# Reading the face of a nucleotidyltransferase domain: a nanobody case study

The most distinctive residue of this site is a strand aspartate that sits close to two others, forming an acidic patch beside a greasy one. The target is a nucleotidyltransferase domain-containing protein from a Chloroflexota bacterium, and enzymes of this family typically use such aspartates to hold metal ions.

Target sequence: MSAKPFDTSVLDAALERERLALERERRQVVDRVLHLLDRWGPVYGIRSAYLFGSVARPGRFRQNSDVDLAVEQIDSQSFFRAWGHLSAELGRSLDLVELAHCPFAAKIRREGIEWTQST

Starting nanobody sequence: QVQLQESGGGLVQAGSSLRLACAATGSIISIVRYGWYRQAPGKQRGMVAIIQSSGYRFYADSVKGRFTISRDNAKNTVYLQMNSLKPEDTATYYCHALVFEDDDGGEEFHSYWGQGTQVTVSS

Residues are numbered sequentially along each chain shown, not by an antibody scheme. Both the structures and the effects on binding described here are calculated; nothing has been measured at the bench.

The distinctive aspartate is the target's D95, with D66 and D68 as its neighbors. Around them lie the aromatic residues F52, F79, F80, W83 and F104, the basic R57, R60 and K107, and a strand edge running from D95 to E98. In the starting nanobody, CDR1 reaches D95 and F104, CDR2 covers F79, E98 and H101, and the long CDR3 spans F52, the arginines, the acidic patch and F104. Framework residues Y37, M47 and A60 rest against W83 and F80.

## 1. R33->L and Q52->K

This step edits R33 in CDR1 to leucine and Q52 in CDR2 to lysine. Predicted affinity decreases, and the baseline stays as it is. In the baseline, R33 forms a salt bridge with the target's D95 and its side chain hydrogen-bonds to the backbone of L96, while the Q52 side chain hydrogen-bonds to the backbone of E98. The model cannot place the edited nanobody reliably, so no new contacts can be read. Leucine has no charge to offer D95, which probably contributes, but the two edits are not separated.

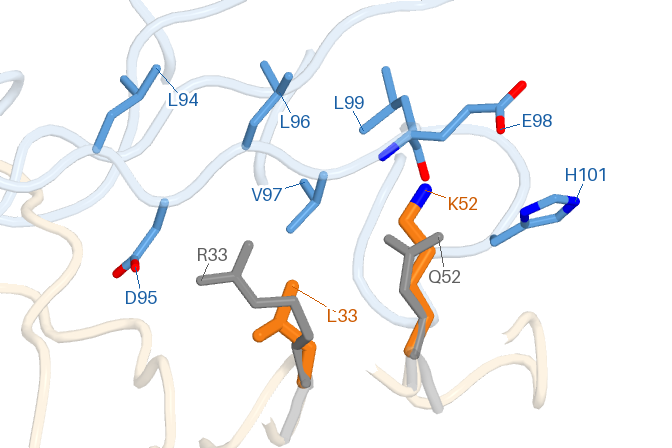
Close-up of R33->L and Q52->K, with the variant laid onto the earlier design's pose, near target residues D95, L96, V97, E98 and H101; the old side chains are gray, the new ones orange and the target's residues blue. In every panel, a dashed line is a polar contact in that particular model; the text follows the consensus of the predictions, so the two can differ.

## 2. L98->K and F109->Y

Both edits fall in CDR3: L98 becomes lysine and F109 becomes tyrosine. The result is lower predicted affinity, so neither edit is kept. L98 packs against the target's F52 in the baseline, and F109 fills a pocket lined by F52, F104, K107 and I108. Again the variant has no trustworthy placement. A likely factor is that both edits bring polar groups to positions where the baseline makes nonpolar contact, though which one matters more is unknown.

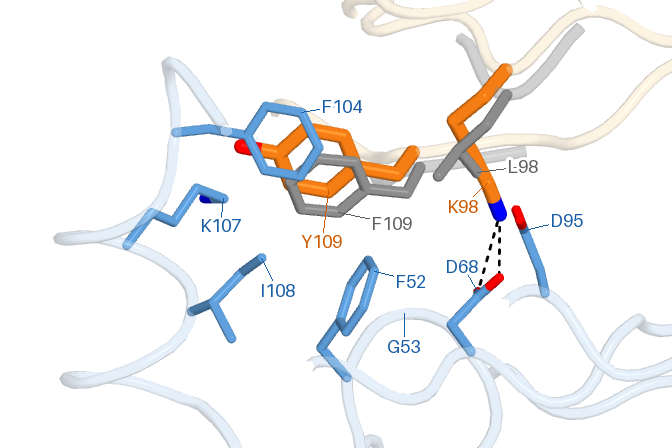
Close-up of L98->K and F109->Y near target residues F52, D68, D95, F104, K107 and I108.

## 3. Y56->F and S111->Y

Here Y56 in CDR2 loses its hydroxyl, and S111 in CDR3 gains a large aromatic ring. Predicted affinity is lower than the baseline's, and the baseline stands. Y56 rests on the target's H101, and S111 is a small polar residue hydrogen-bonded to D66 and D95. With no dependable pose for the variant, the cause stays open. One plausible contributor is that tyrosine at 111 brings bulk to the acidic patch without any positive charge to balance it.

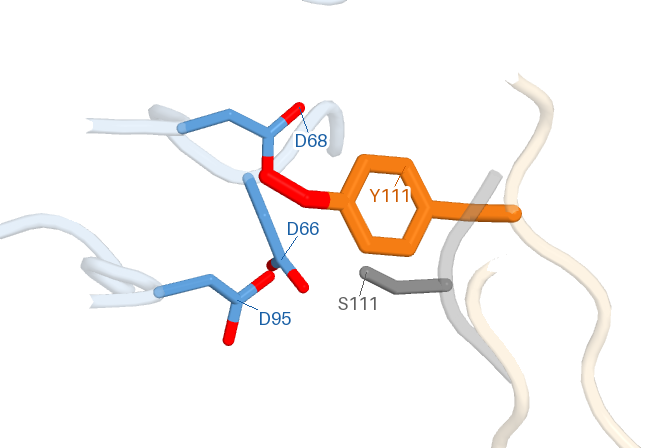
Close-up of S111->Y near target residues D66, D68 and D95.

## 4. Y56->V and F100->L

This step trims two aromatic residues, Y56 in CDR2 to valine and F100 in CDR3 to leucine. Predicted affinity increases greatly, and both edits carry forward into a new baseline. V56 gives up the contact with the target's H101 and only grazes E98. L100 keeps F100's packing on F104 and K107. Elsewhere, R33 and Q52 now also pack on V97. Perhaps the smaller side chains let the nanobody settle more closely on the strand, but the pair was tried together, so neither edit can claim the gain.

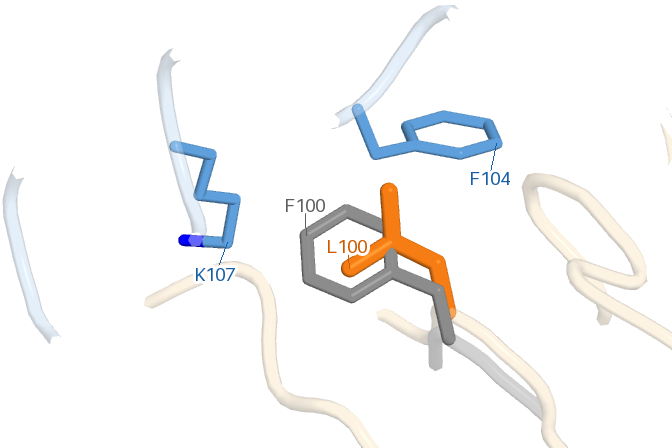
Close-up of F100->L near target residues F104 and K107.

## 5. S30->G and F58->R

S30 in CDR1 becomes glycine, and F58 in CDR2 becomes arginine. Predicted affinity is higher again, by a clear margin, and this design becomes the baseline. G30 keeps only a marginal touch on the target's F104, where S30 had packed. F58 lay against I74, S76, F79 and E98; R58 still packs on S76 and F79, adds F80, and forms a salt bridge with E98. That pairing of opposite charges is the likeliest source of the gain, although the glycine's share is not isolated.

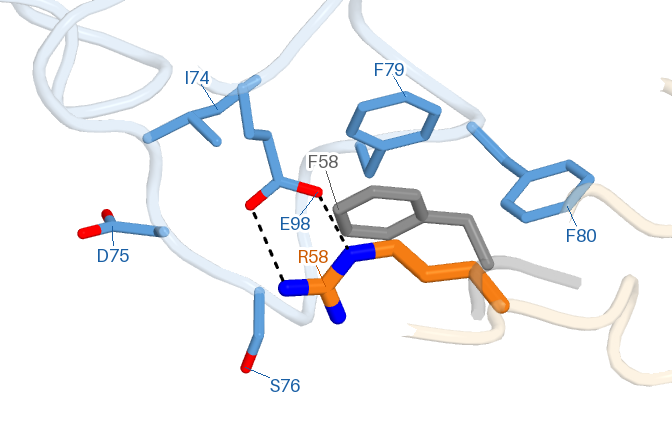
Close-up of F58->R near target residues I74, S76, F79, F80 and E98.

## 6. I31->V and S54->D

The edits are a slight trim in CDR1, I31 to valine, and a new negative charge in CDR2, S54 to aspartate. Predicted affinity is essentially unchanged, and the baseline is retained. Residue 31 sits at the rim near the target's F104 in either form. D54 keeps S54's packing on H101 and adds a hydrogen bond to it. Meanwhile Q52 loses its hydrogen bond to the backbone of E98 and its packing there. The gain at H101 and the loss at E98 may simply cancel.

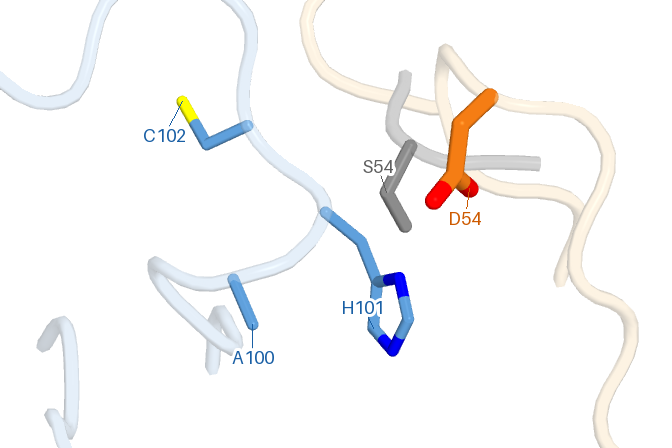
Close-up of S54->D near target residues A100, H101 and C102.

## 7. S54->R and L98->D

S54 now becomes arginine, and L98 becomes aspartate. Predicted affinity drops sharply, and the baseline holds. R54 still packs on the target's H101, much as serine does. At position 98 the change is starker: L98's packing on F52 disappears, and D98 sits near D68 and D95. Repulsion between like charges is the probable main cost, though the arginine's effect is not isolated.

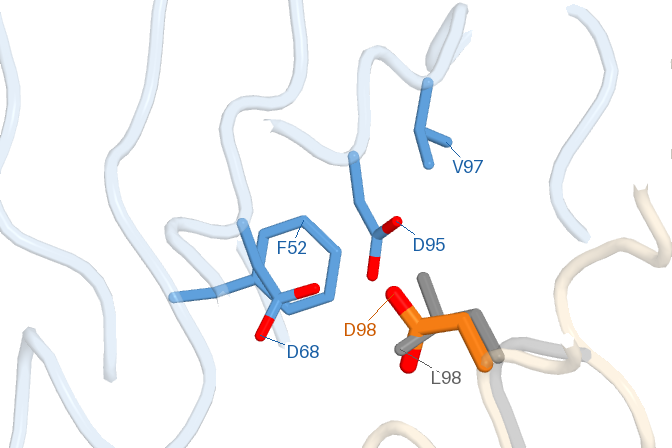
Close-up of L98->D near target residues F52, D68, D95 and V97.

## 8. Q52->Y and S111->R

Q52 becomes tyrosine, and S111 becomes arginine. Predicted affinity stays about level with the baseline, which is kept. Y52 preserves Q52's hydrogen bonds to the target's E98, side chain and backbone alike, and its packing there, while adding contact with H101. R111 replaces serine's hydrogen bonds with salt bridges to D66, D68 and D95. Yet V32 and R33 lose their packing on V97. The new attraction is perhaps offset by that shift along the strand.

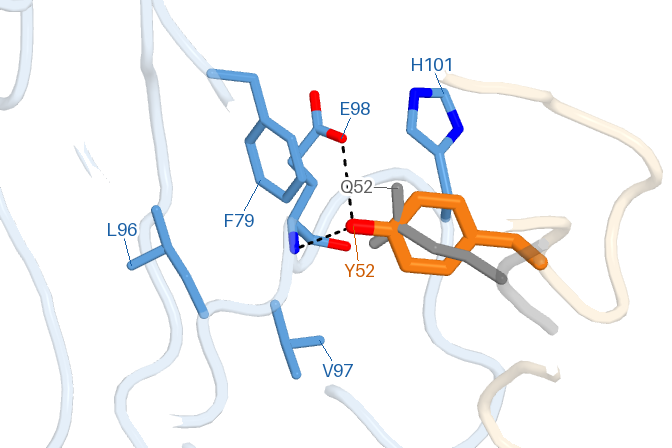
Close-up of Q52->Y near target residues F79, L96, V97, E98 and H101.

## 9. Q52->R and E108->D

This step puts arginine at 52 and shortens E108 in CDR3 to aspartate. Predicted affinity is far lower, so the baseline remains. R52 gains a salt bridge with the target's E98 but loses the hydrogen bond to its backbone. D108 keeps the salt bridges with R57 and R60 but not E108's packing on R60. S54 also loses H101. A charged side chain at 52 seems a poor exchange for glutamine's hydrogen bonds, but the shortened acid may share the blame.

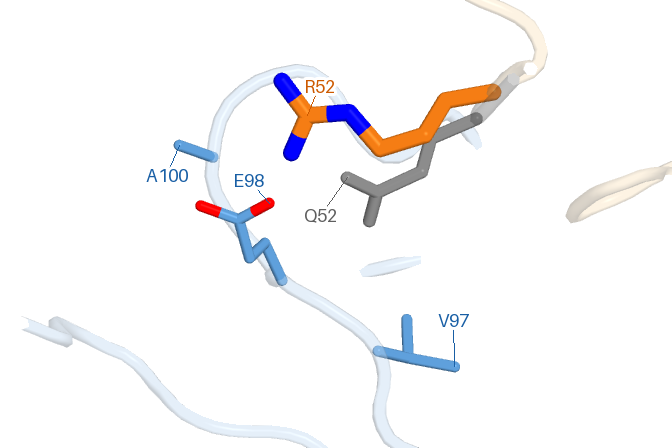
Close-up of Q52->R near target residues V97, E98 and A100.

## 10. V32->A and S54->Q

V32 in CDR1 shrinks to alanine, and S54 in CDR2 lengthens to glutamine. Predicted affinity falls, and neither edit is adopted. V32 packs on the target's V97 and F104; A32 retains only F104. Q54 rests on H101 just as S54 does, while neighboring Q52 loses its hydrogen bond to the E98 side chain. Alanine's smaller nonpolar surface is a reasonable explanation, without excluding an effect from glutamine.

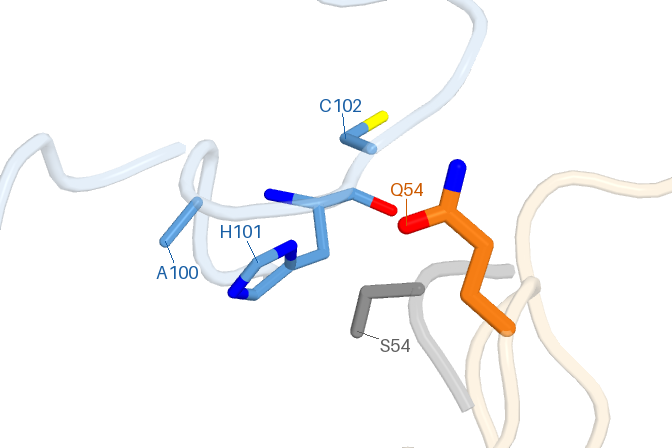
Close-up of S54->Q near target residues A100, H101 and C102.

## 11. L98->Y and L100->V

Two CDR3 leucines change, L98 to tyrosine and L100 to valine. Predicted affinity decreases by a large amount, leaving the baseline in place. Y98 looks favorable on paper: it keeps the target's F52, adds packing on D95 and V97, and hydrogen-bonds to D68. V100 holds F104 but loses K107, and Y37 in the framework loses W83. Valine's shorter side chain may account for part of the loss; the contacts do not explain its full size.

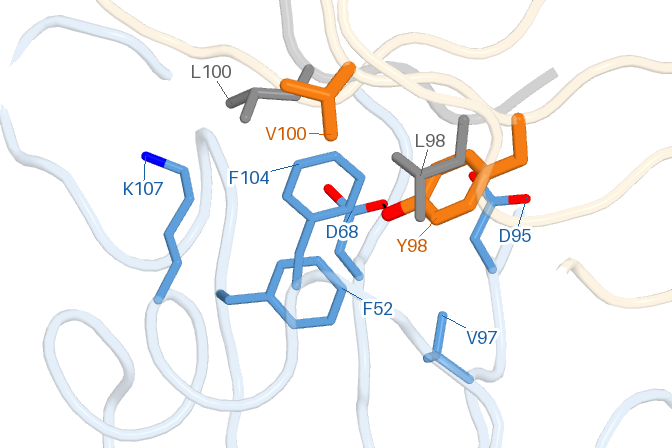
Close-up of L98->Y and L100->V near target residues F52, D68, D95, V97, F104 and K107.

## 12. L98->I and D103->Y

L98 becomes isoleucine, a close relative, and D103 in CDR3 becomes tyrosine. Predicted affinity barely moves, and the baseline is not replaced. I98 keeps the packing on the target's F52 and adds D95. Y103 exchanges D103's salt bridge with R60 for packing on the same residue, while the binder's D104 picks up a salt bridge there. That substitute charge pairing may be why losing D103 costs so little.

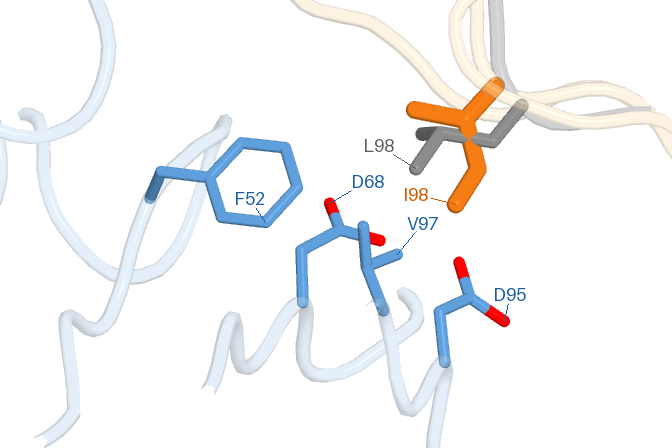
Close-up of L98->I near target residues F52, D68, D95 and V97.

## 13. V32->A and F109->I

Alanine returns at position 32, this time with F109 changed to isoleucine. Predicted affinity is much lower, and the baseline stays. A32 again loses the target's V97. I109 still touches F52, F104, K107 and I108, the same residues as phenylalanine, so a list of neighbors hides the difference. Phenylalanine is both aromatic and wholly nonpolar, and isoleucine keeps only the second quality, which may matter in this pocket. Q52 also loses its packing on E98 and its hydrogen bond to that residue's backbone, and the edits are not separated.

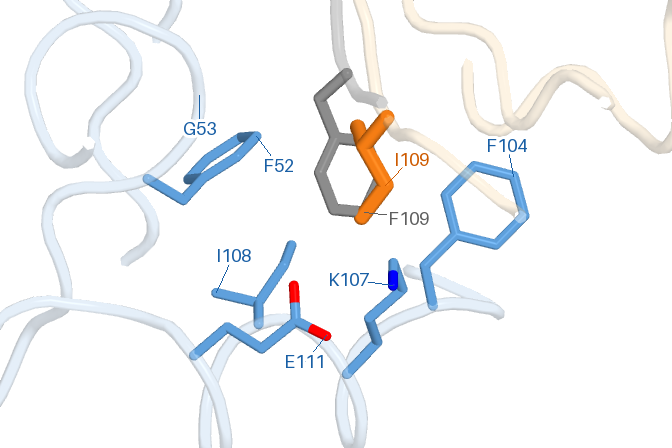
Close-up of F109->I near target residues F52, F104, K107, I108 and E111.

## 14. R58->S and L98->N

R58 becomes serine, and L98 becomes asparagine. Predicted affinity is lower, and both edits are dropped. S58 retains packing on the target's F80 but loses S76, F79 and the salt bridge with E98. N98 keeps F52 and adds hydrogen bonds to D68 and D95. The missing charge pair at E98 is a likely reason for the decline, and the new polar contacts evidently do not make up for it.

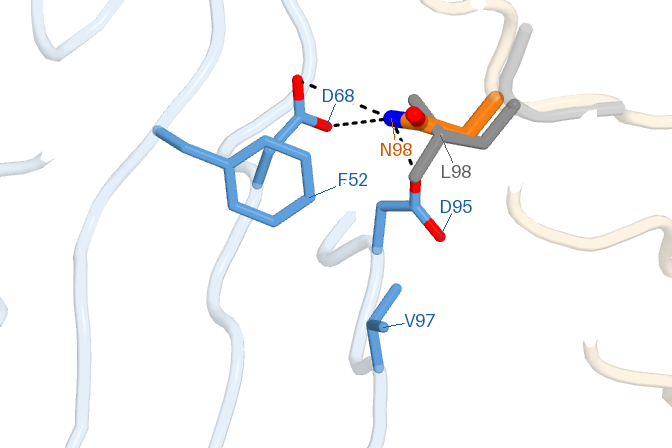
Close-up of L98->N near target residues F52, D68, D95 and V97.

## 15. G30->M and S111->T

Methionine replaces G30 in CDR1, and threonine replaces S111 in CDR3. Predicted affinity is far lower than the baseline's, so the baseline is unchanged. M30 packs on the target's P103 and F104, where glycine offers only a marginal touch on F104. T111 keeps the hydrogen bond to D66 but loses the one to D95. V32 and R33 lose V97, and S54 loses H101. The bulk of methionine may disturb the neighboring contacts, but nothing here settles which edit does the harm.

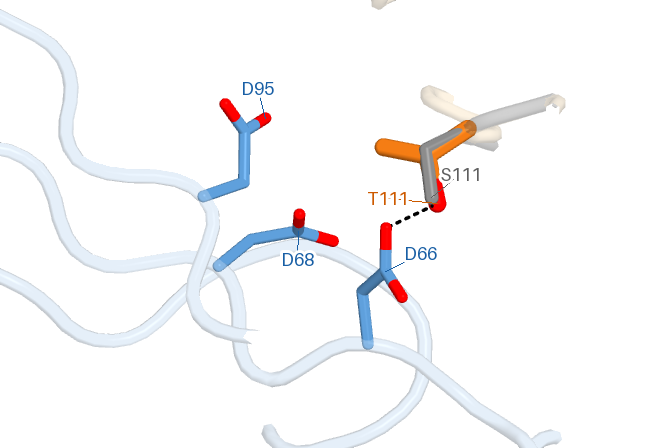
Close-up of S111->T near target residues D66, D68 and D95.

## The resulting design

The best design by prediction is the one from step 5, carrying S30->G, Y56->V, F58->R and F100->L. Its predicted affinity is far higher than the starting nanobody's.

Final nanobody sequence: QVQLQESGGGLVQAGSSLRLACAATGSIIGIVRYGWYRQAPGKQRGMVAIIQSSGVRRYADSVKGRFTISRDNAKNTVYLQMNSLKPEDTATYYCHALVLEDDDGGEEFHSYWGQGTQVTVSS

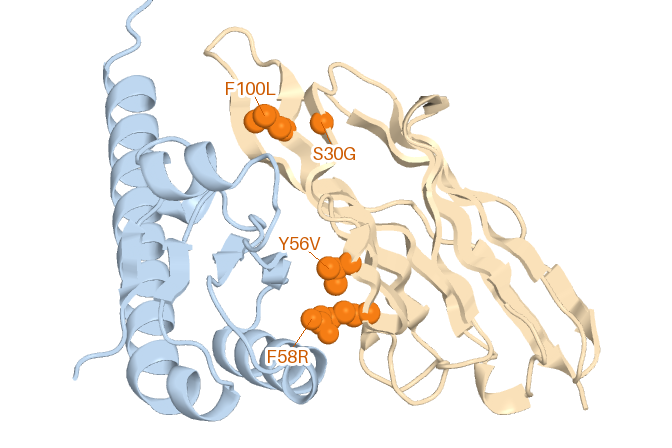
The whole final complex, with the target pale blue, the binder pale orange, and the side chains that differ from the start shown as orange spheres.

## What this target wants from a binder

The predictions favor a nonpolar core flanked by well-placed charges. At 109, phenylalanine is the best choice tried, above the target's F52, F104, K107 and I108; tyrosine and isoleucine both appear in weaker pairs. Position 98 favors leucine, with isoleucine tolerated, and an acid there should be avoided because D68 and D95 are close. Position 100 suits leucine better than valine, and 32 suits valine better than alanine, with the usual doubt because partners changed too.

For charge, arginine at 58 answers E98, and E108 and D103 answer R57 and R60, though D103 appears replaceable. R33 belongs near D95 and the strand. At 52, a neutral side chain that hydrogen-bonds to E98 is favored: glutamine or tyrosine, rather than lysine or arginine. At 111, serine suits the aspartates and arginine is tolerated, while tyrosine and threonine come with losses. Small residues look safest at 30 and 54, although aspartate at 54 is neutral in its pair.

The broader lesson is to avoid judging an edit by its new contacts alone. Several edits gain hydrogen bonds or salt bridges while predicted affinity falls, often as packing on V97 or hydrogen bonding at E98 is lost elsewhere.